# Side-chain substitutions in a minibinder for a bacterial protein tyrosine phosphatase

The starting design was a 66-residue minibinder that laid two helices against its target, a bacterial protein tyrosine phosphatase. All structures and binding outcomes here were estimated by computation, and none has been measured.

Target sequence: MSTEPKIRILYLCTGNSCRSQMAEAWTNHLKGHLIEARSAGVTPHGLDPGAVKAMAEAGLDISGQSSKDVDTLEHLEFDYVITLCDNAQRACPVFPAKTRVLHLPFDDPPRLAASARTEEEAMMHYRRVRDEIKAFVEKLPEVLTRDE

Starting binder: NSFAFALMYAYYYMYYGIREELRRFEAEREDEELDEEEREEERQLRRALDKFRRKLRRRGVEVPPL

Computed backbone of the complex, before any changes:
């Protein structure tokens, strides 16, 4: 196990502020012996303070992670690209390529928190999505290789 | 390479997802003035849409504007 190359996963969101940062952190923390995870966005706009706080409550310090444009990672290779944005469209067709694209939508905590009346109500959104992403990560890598 | 092709595909998927979100956003607010937070959300969606479109165009994929 420790002598095999790690599975390389890119978590991709529009902003790379919350969901993809949480997924990167959970994956490297829980599965770092098997998986190397990174995250990026198309319009990066900074690490979300609510995401930092929610992850810290769970024992993970992500304050050193960065929000970055996916183009800065073009030189790397990945086995999976996992999009985390909500999309009501049907599943994408499978294409014959070594890198697989998966779509695993999660609610957007900053958007939900924008309508919260209190900080506690706002943070509940971050905690819920934090824990949902954790639950998904706990199923890695087996969930990636299941037949459709 | 395989990652470059996967990125193009992911951009295409996300582009249409954002486009649909923007259309729904506009339809649901047709009868109401947008407040400043809502206006900022719309601007962010439109910036993202333009960025995805440019990334796709650079890879030889044309997508229609809104």
């Amino acid at each position: 196990m420790s002598t095999e190359p790690k599975i390389r996963i890119l978590y991709l969101c529009t902003g790379n502020s919350c969901r993809s940062q949480m997924a990167e952190a959970w994956t490297n923390h829980l599965k770092g012996h098997l998986i190397e995870a990174r995250s990026a966005g198309v319009t990066p706009h900074g690490l979300d303070p609510g995401a930092v706080k929610a992850m810290a409550e769970a024992g993970l310090d992500i304050s050193g992670q960065s929000s970055k444009d996916v183009d800065t990672l073009e030189h790397l290779e990945f086995d999976y690209v996992i999009t985390l944005c909500d999309n009501a469209q049907r599943a994408c067709p499978v294409f014959p390529a070594k890198t697989r694209v998966l779509h695993l939508p999660f609610d957007d905590p900053p958007r939900l928190a924008a309508s919260a009346r209190t900080e506690e109500e706002a943070m509940m959104h971050y905690r819920r999505v934090r824990d949902e992403i954790k639950a998904f990560v706990e199923k890695l890598p087996e969930v990636l290789t299941r037949d459709e | 390479n395989s990652f470059a092709f996967a990125l193009m595909y992911a951009y295409y998927y996300m582009y249409y997802g954002i486009r649909e979100e923007l259309r729904r956003f506009e339809a649901e607010r047709e009868d109401e003035e947008l407040d400043e937070e809502e206006r900022e959300e719309e601007r962010q969606l439109r910036r993202a849409l333009d960025k995805f479109r440019r990334k796709l165009r650079r890879r030889g994929v044309e997508v229609p504007p809104l």

The binder's first helix did most of the packing. Its S2 and F3 sat among target residues including F78, V81 and T99, while its L7, Y11 and M14 covered the surface around target L12, V42 and V70. The second helix formed salt bridges with target D69, D71, E74 and R111.

Each trial made substitutions in the template, meaning the best design so far, beginning with this one.

## Trial 1: S2N/F3V

Binder S2 hydrogen-bonded to target K98 and T99, and binder F3 nestled against target L10, E74, F78 and V81. Once S2N/F3V was made, the binder was predicted to grip far more loosely than the template.

No reliable pose emerged. Valine may have underfilled the ring's hydrophobic site, or asparagine may have upset the hydrogen bonds, but the two effects could not be separated.

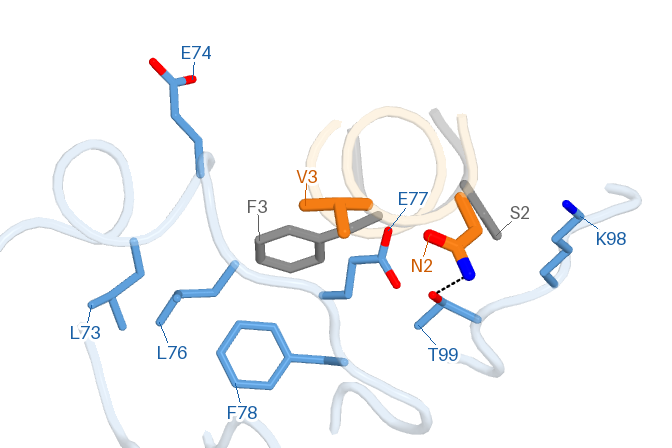
S2N/F3V near target F78, K98 and T99, with old side chains in gray, new ones in orange and target residues in blue. These views use one predicted model apiece and draw its polar contacts as dashes; the description keeps to bonds found in a majority of the models.

## Trial 2: L7V

L7, on the binder's first helix, rested against target V70. In a word, the prediction for L7V was worse.

The variant could not be placed with confidence. Valine is shorter than leucine and less comfortable in a helix, and either property could have mattered.

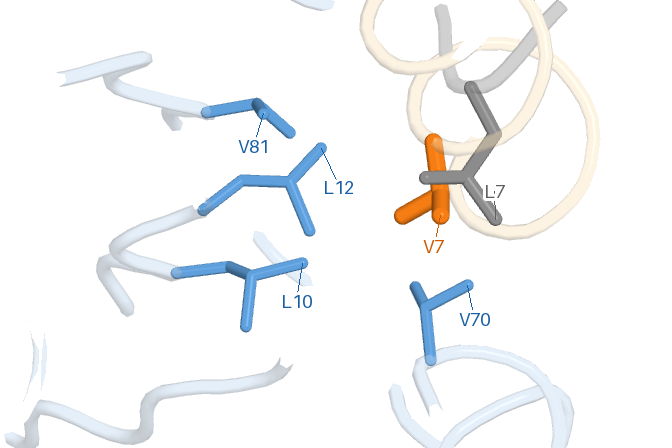
L7V beside target L10, L12, V70 and V81.

## Trial 3: E21W

Farther along that helix, binder E21 formed a salt bridge with target R111. In predicted binding, E21W made the design inferior to the template.

Its contacts were uncertain. Tryptophan removed a charge and added a bulky ring, which may have been hard to accommodate.

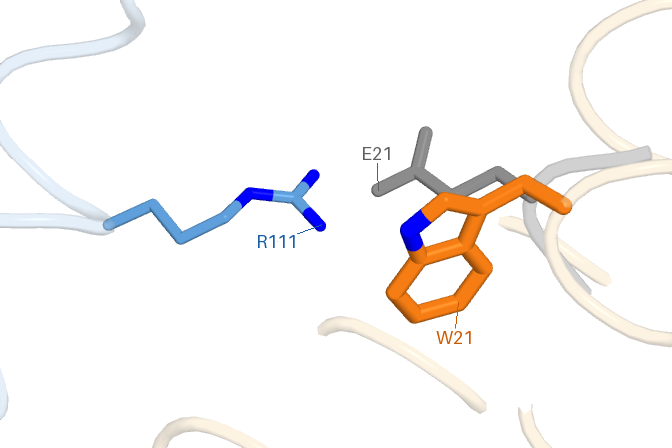
E21W near target R111, with the variant laid onto the template's pose.

## Trial 4: Y13T

Binder Y13 lay against target C92 and H103. The Y13T variant's modelled binding paralleled the template's, so it was not carried forward.

Threonine touched the same residues, and binder E21 gained a hydrogen bond to target N87. The aromatic ring appeared dispensable here.

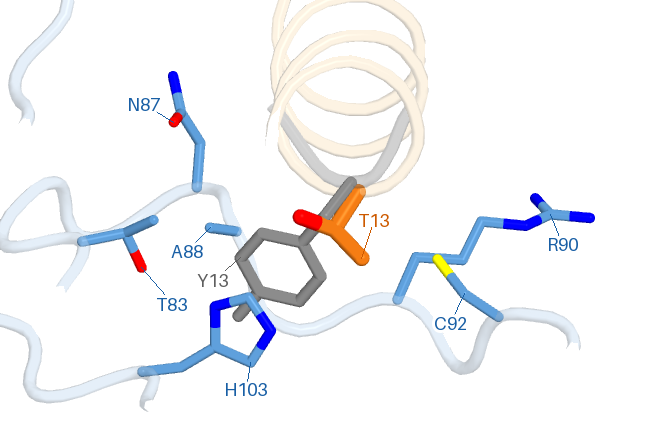
Y13T with target N87, C92 and H103.

## Trial 5: A6I

Binder A6 tucked its methyl group against target T99. With A6I in place, predicted binding was weaker than the template's.

There was no dependable structure to inspect. A plausible reading is that the helix lay too close to the target here to admit a larger, branched side chain.

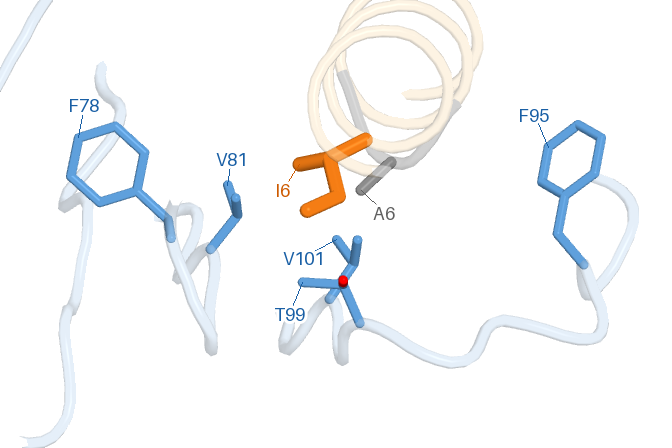
A6I among target V81, F95, T99 and V101.

## Trial 6: E41W/K51L

On the second helix, binder E41 paired with target R111. Binder K51 formed a salt bridge with target D69, touched V42 and T43, and hydrogen-bonded to the V42 backbone. After E41W/K51L, the binder was expected to hold on about as tightly as the template, which stayed in place.

Tryptophan leaned on target R111 and leucine on target T43. Either the lost polar contacts were worth little, or gains and losses cancelled.

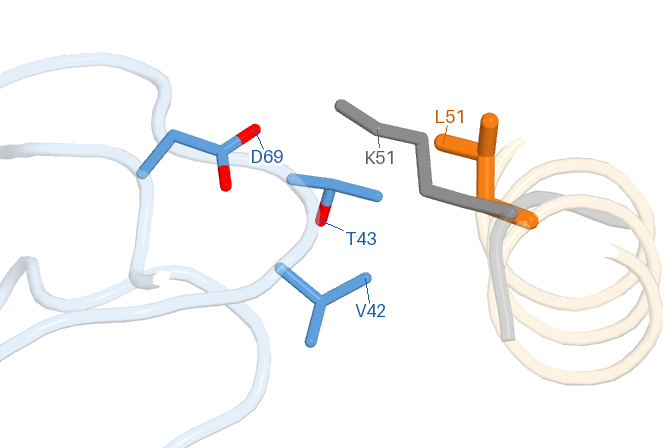
K51L beside target V42, T43 and D69.

## Trial 7: Y9V

Binder Y9, on the first helix, touched target C92, P93, F95 and V101 and hydrogen-bonded to the P93 backbone. The computed verdict on Y9V was neutral, and the template was kept.

Valine reached only target F95 and V101, suggesting that modest hydrophobic contact was enough at this position.

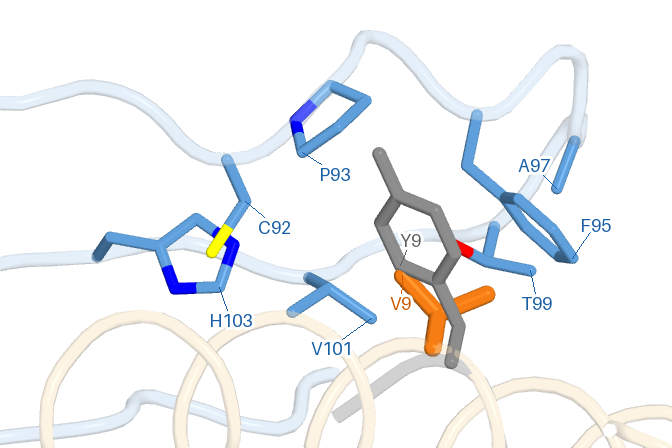
Y9V with target C92, P93, F95 and V101.

## Trial 8: E37K

Binder E37, on the second helix, only grazed target A114. E37K left predicted binding on par with the template and was not adopted.

Lysine settled against target A114 and hydrogen-bonded to its backbone. Holding a flexible side chain still may have cost as much as that contact offered.

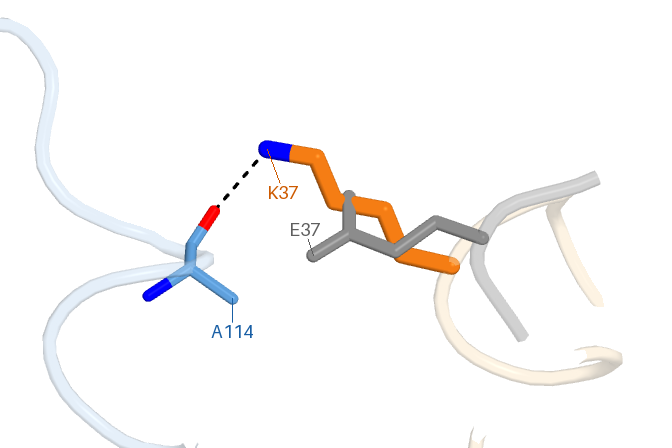
E37K next to target A114.

## Trial 9: L7P/Y13F

Binder L7 met target V70, while binder Y13 met target C92 and H103. The L7P/Y13F variant underperformed the template in modelled binding.

No trustworthy pose was found. Proline is the likelier culprit because it interrupts a helix's backbone hydrogen bonds, and position 13 had tolerated threonine. However, neither substitution was tested alone.

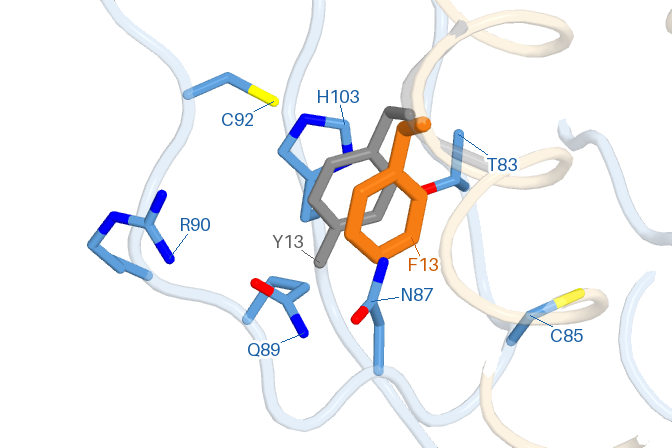
Y13F near target C92 and H103, with the variant superimposed on the template's pose.

## Trial 10: E21Q

This substitution neutralized binder E21, a salt-bridge partner of target R111, while keeping its size. With E21Q, predicted binding was about the same, and the template stood.

Glutamine merely brushed target D86, N87 and R111. The salt bridge thus seemed expendable, which points to bulk or shape as tryptophan's earlier problem.

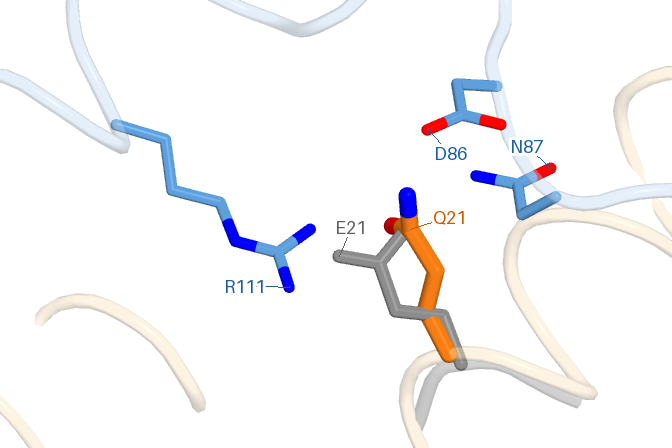
E21Q with target D86, N87 and R111.

## Trial 11: S2Y/A6L

Binder S2 hydrogen-bonded to the target loop carrying K98 and T99, and binder A6 also touched T99. Once S2Y/A6L was made, the modelled grip was looser than the template's.

The binding geometry remained unclear. Both substitutions enlarged small residues, so crowding would fit this result and the earlier ones at these positions, though neither can be blamed individually.

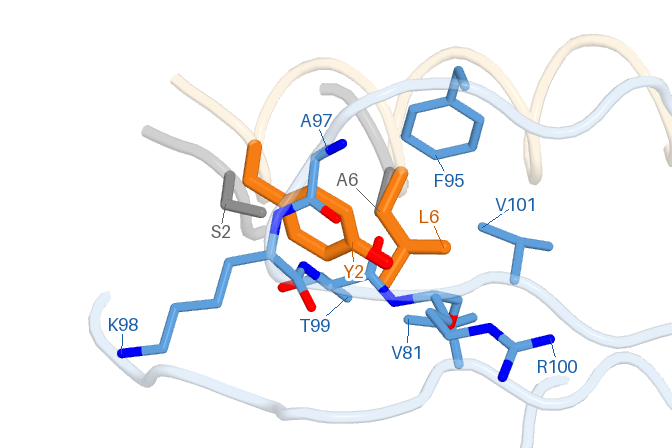
S2Y/A6L near target F95, K98 and T99, with the variant overlaid on the template's pose.

## Trial 12: L7Y/A48K

Binder L7 contacted target V70, while A48 on the binder's second helix scarcely reached target T14 and T43. In short, the prediction for L7Y/A48K was far worse.

No convincing pose was available to explain it. Tyrosine may have been too large for leucine's site, and lysine may have crowded the target loops.

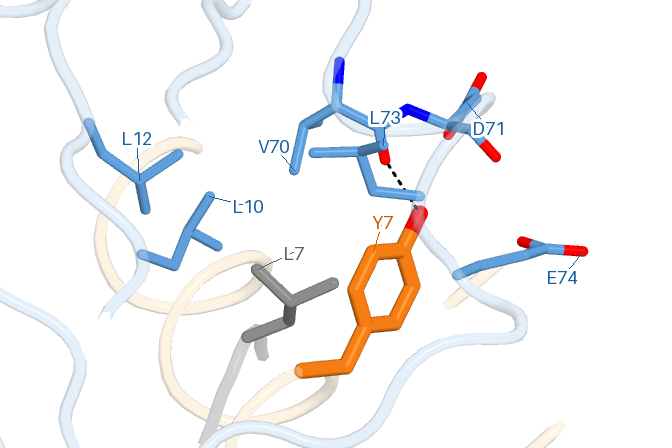
L7Y among target L10, L12, V70 and L73.

## Trial 13: L7E/L45F

Binder L7 again gave up its place against target V70, this time with a change at binder L45, which lightly touched target R111. L7E/L45F made the design far inferior to the template in predicted binding.

The complex could not be modelled confidently. Burying glutamate's charge against a hydrophobic surface was probably costly, although the phenylalanine may have contributed.

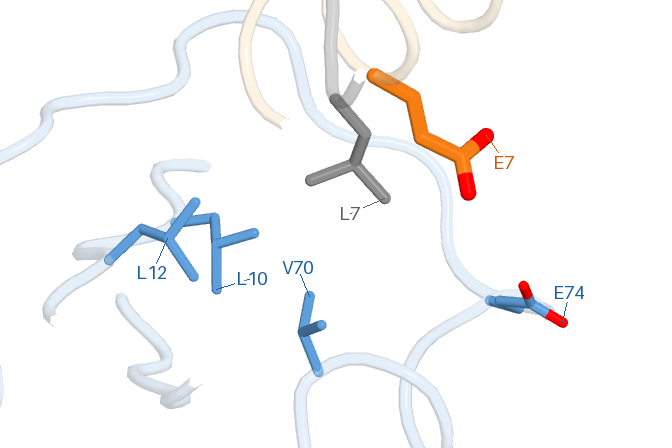
L7E with target L10, L12, V70 and E74.

## Trial 14: Y9M/K51A

Binder Y9 spanned target C92, P93, F95 and V101, and binder K51 engaged target V42, T43 and D69. The Y9M/K51A variant outperformed the template in computed binding and became the new template.

Methionine rested on target V101, while alanine hardly reached target V42 and T43. Elsewhere, binder Y16 gained contact with target R90, and binder F52 with target T14. Trimming the side chains may have let the helices settle differently, but the credit belongs to the pair.

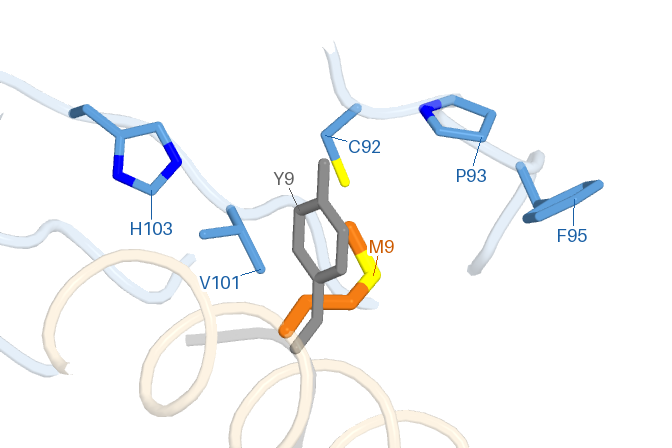
Y9M beside target C92, P93, F95 and V101.

## Trial 15: E41D

In this template, binder E41 both lay against target R111 and formed a salt bridge with it. With E41D in place, expected binding was about the same, so glutamate stayed.

The shorter aspartate only skimmed target R111. Binder Y13 gained a hydrogen bond to the backbone of target Q89, and binder Y16 lost target R90. As in trial 6, this salt bridge appeared nonessential.

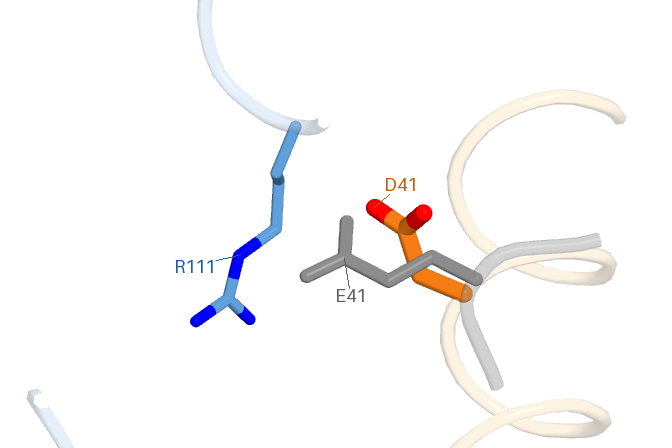
E41D next to target R111.

## Trial 16: Y11F

Binder Y11, on the first helix, pressed against target V42 and V70. Once Y11F was made, the binder was predicted to grip more tightly than the template, and the substitution was carried forward.

Phenylalanine kept both valine contacts. Binder Y13 also packed against target Q89, while binder M9 lost target V101. The likely benefit was removing a hydroxyl from beside nonpolar side chains that could not hydrogen-bond with it.

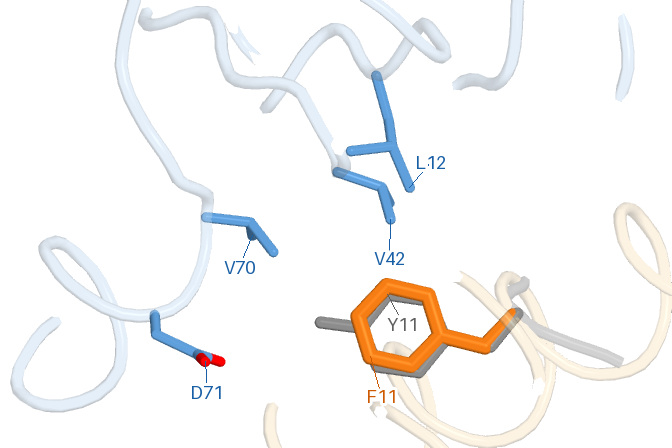
Y11F among target L12, V42, V70 and D71.

## Trial 17: A51R

Binder A51 made only glancing contact with target V42 and T43. The one-word prediction for A51R was worse, so alanine remained.

Arginine reached target T43 and formed a salt bridge with target D69, while binder K55 lost its packing against target D71. These contacts do not readily explain the decline, though a long, charged residue may have disturbed its neighbor one turn along the helix.

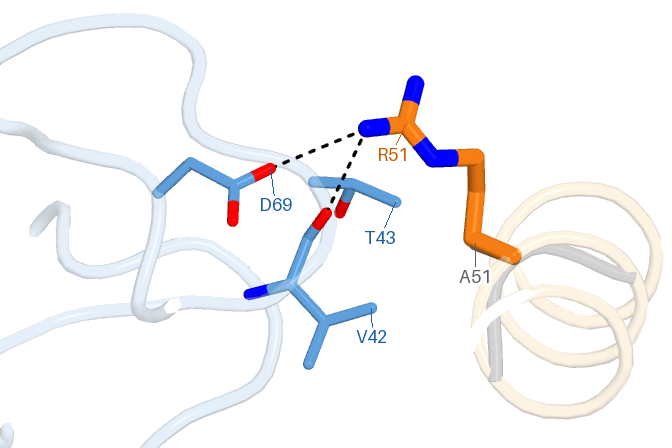
A51R with target V42, T43 and D69.

## Trial 18: F52L

Binder F52, on the second helix, sat against target T14 and V42. In predicted binding, F52L made the design superior to the template, which it replaced.

Leucine retained target V42, and binder A48 now met target T14. Binder M14 gained target V42 while losing C13 and C85, and binder K55 lost packing against target D71. The smaller side chain may have allowed a better fit around the target's T14 and V42 loops.

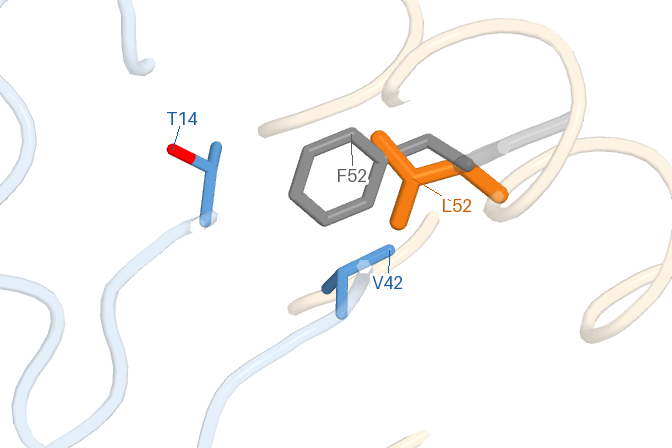
F52L beside target T14 and V42.

## Trial 19: A48L

Binder A48 now rested directly on target T14. The A48L variant's modelled binding fell short of the template's, and it was set aside.

Leucine touched target T14 and V42, but binder Y13 lost target H103, and binder M14 lost target L12 and T83. Extra bulk on the second helix probably propped the first away from the target.

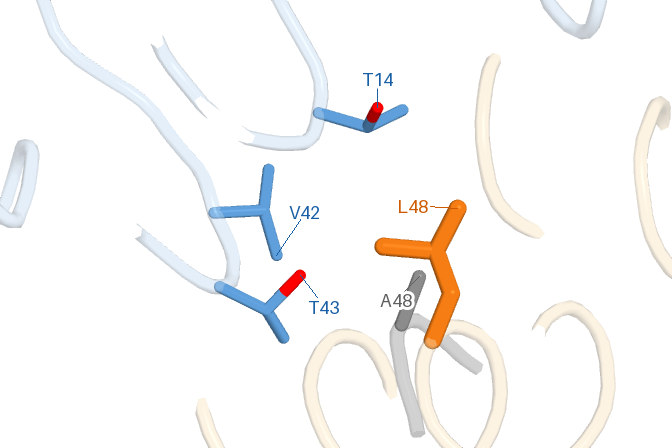
A48L with target T14, V42 and T43.

## The best design: Y9M/Y11F/K51A/F52L

The variant from trial 18 ranked highest, with a confidently modelled interface and far better predicted binding than the starting design.

Final binder: NSFAFALMMAFYYMYYGIREELRRFEAEREDEELDEEEREEERQLRRALDALRRKLRRRGVEVPPL

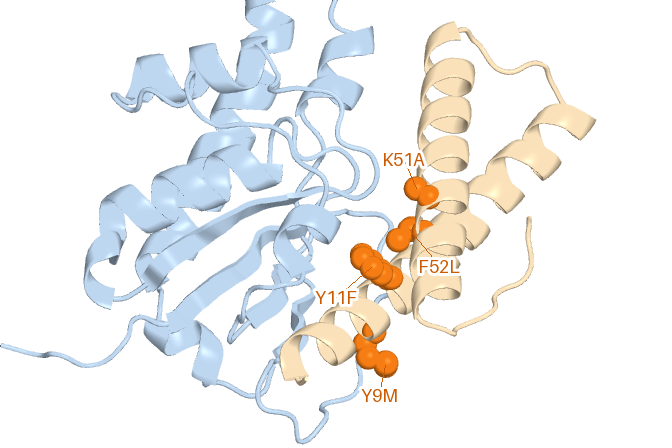
The final complex, with the target in pale blue, the binder in pale orange and the Y9M/Y11F/K51A/F52L side chains as orange spheres.

## What this target wants from a binder

The predictions favored a closely fitted hydrophobic face, with binder F3, L7, F11, M14 and L52 covering target L10, L12, V42, V70 and V81. Phenylalanine did better than tyrosine at binder position 11, and leucine better than phenylalanine at 52. Every variant that replaced L7 fared worse, although only valine was tested alone. F3 changed only together with S2, and the case for M14 rests on its contacts.

Around that face, the predictions favored small binder residues: S2 and A6 against the target's T99 loop, and A48 and A51 near target T14, V42 and T43. Binder positions 9 and 13 tolerated losing their rings.

Binder K55, R58 and R59 paired with the target's acidic patch of D69, D71 and E74, but were never varied. Salt bridges from binder positions 21 and 41 seemed optional, and adding one at 51 came with weaker predicted binding. The main things to avoid were bulk at the small positions and, probably, charge or proline in the hydrophobic face.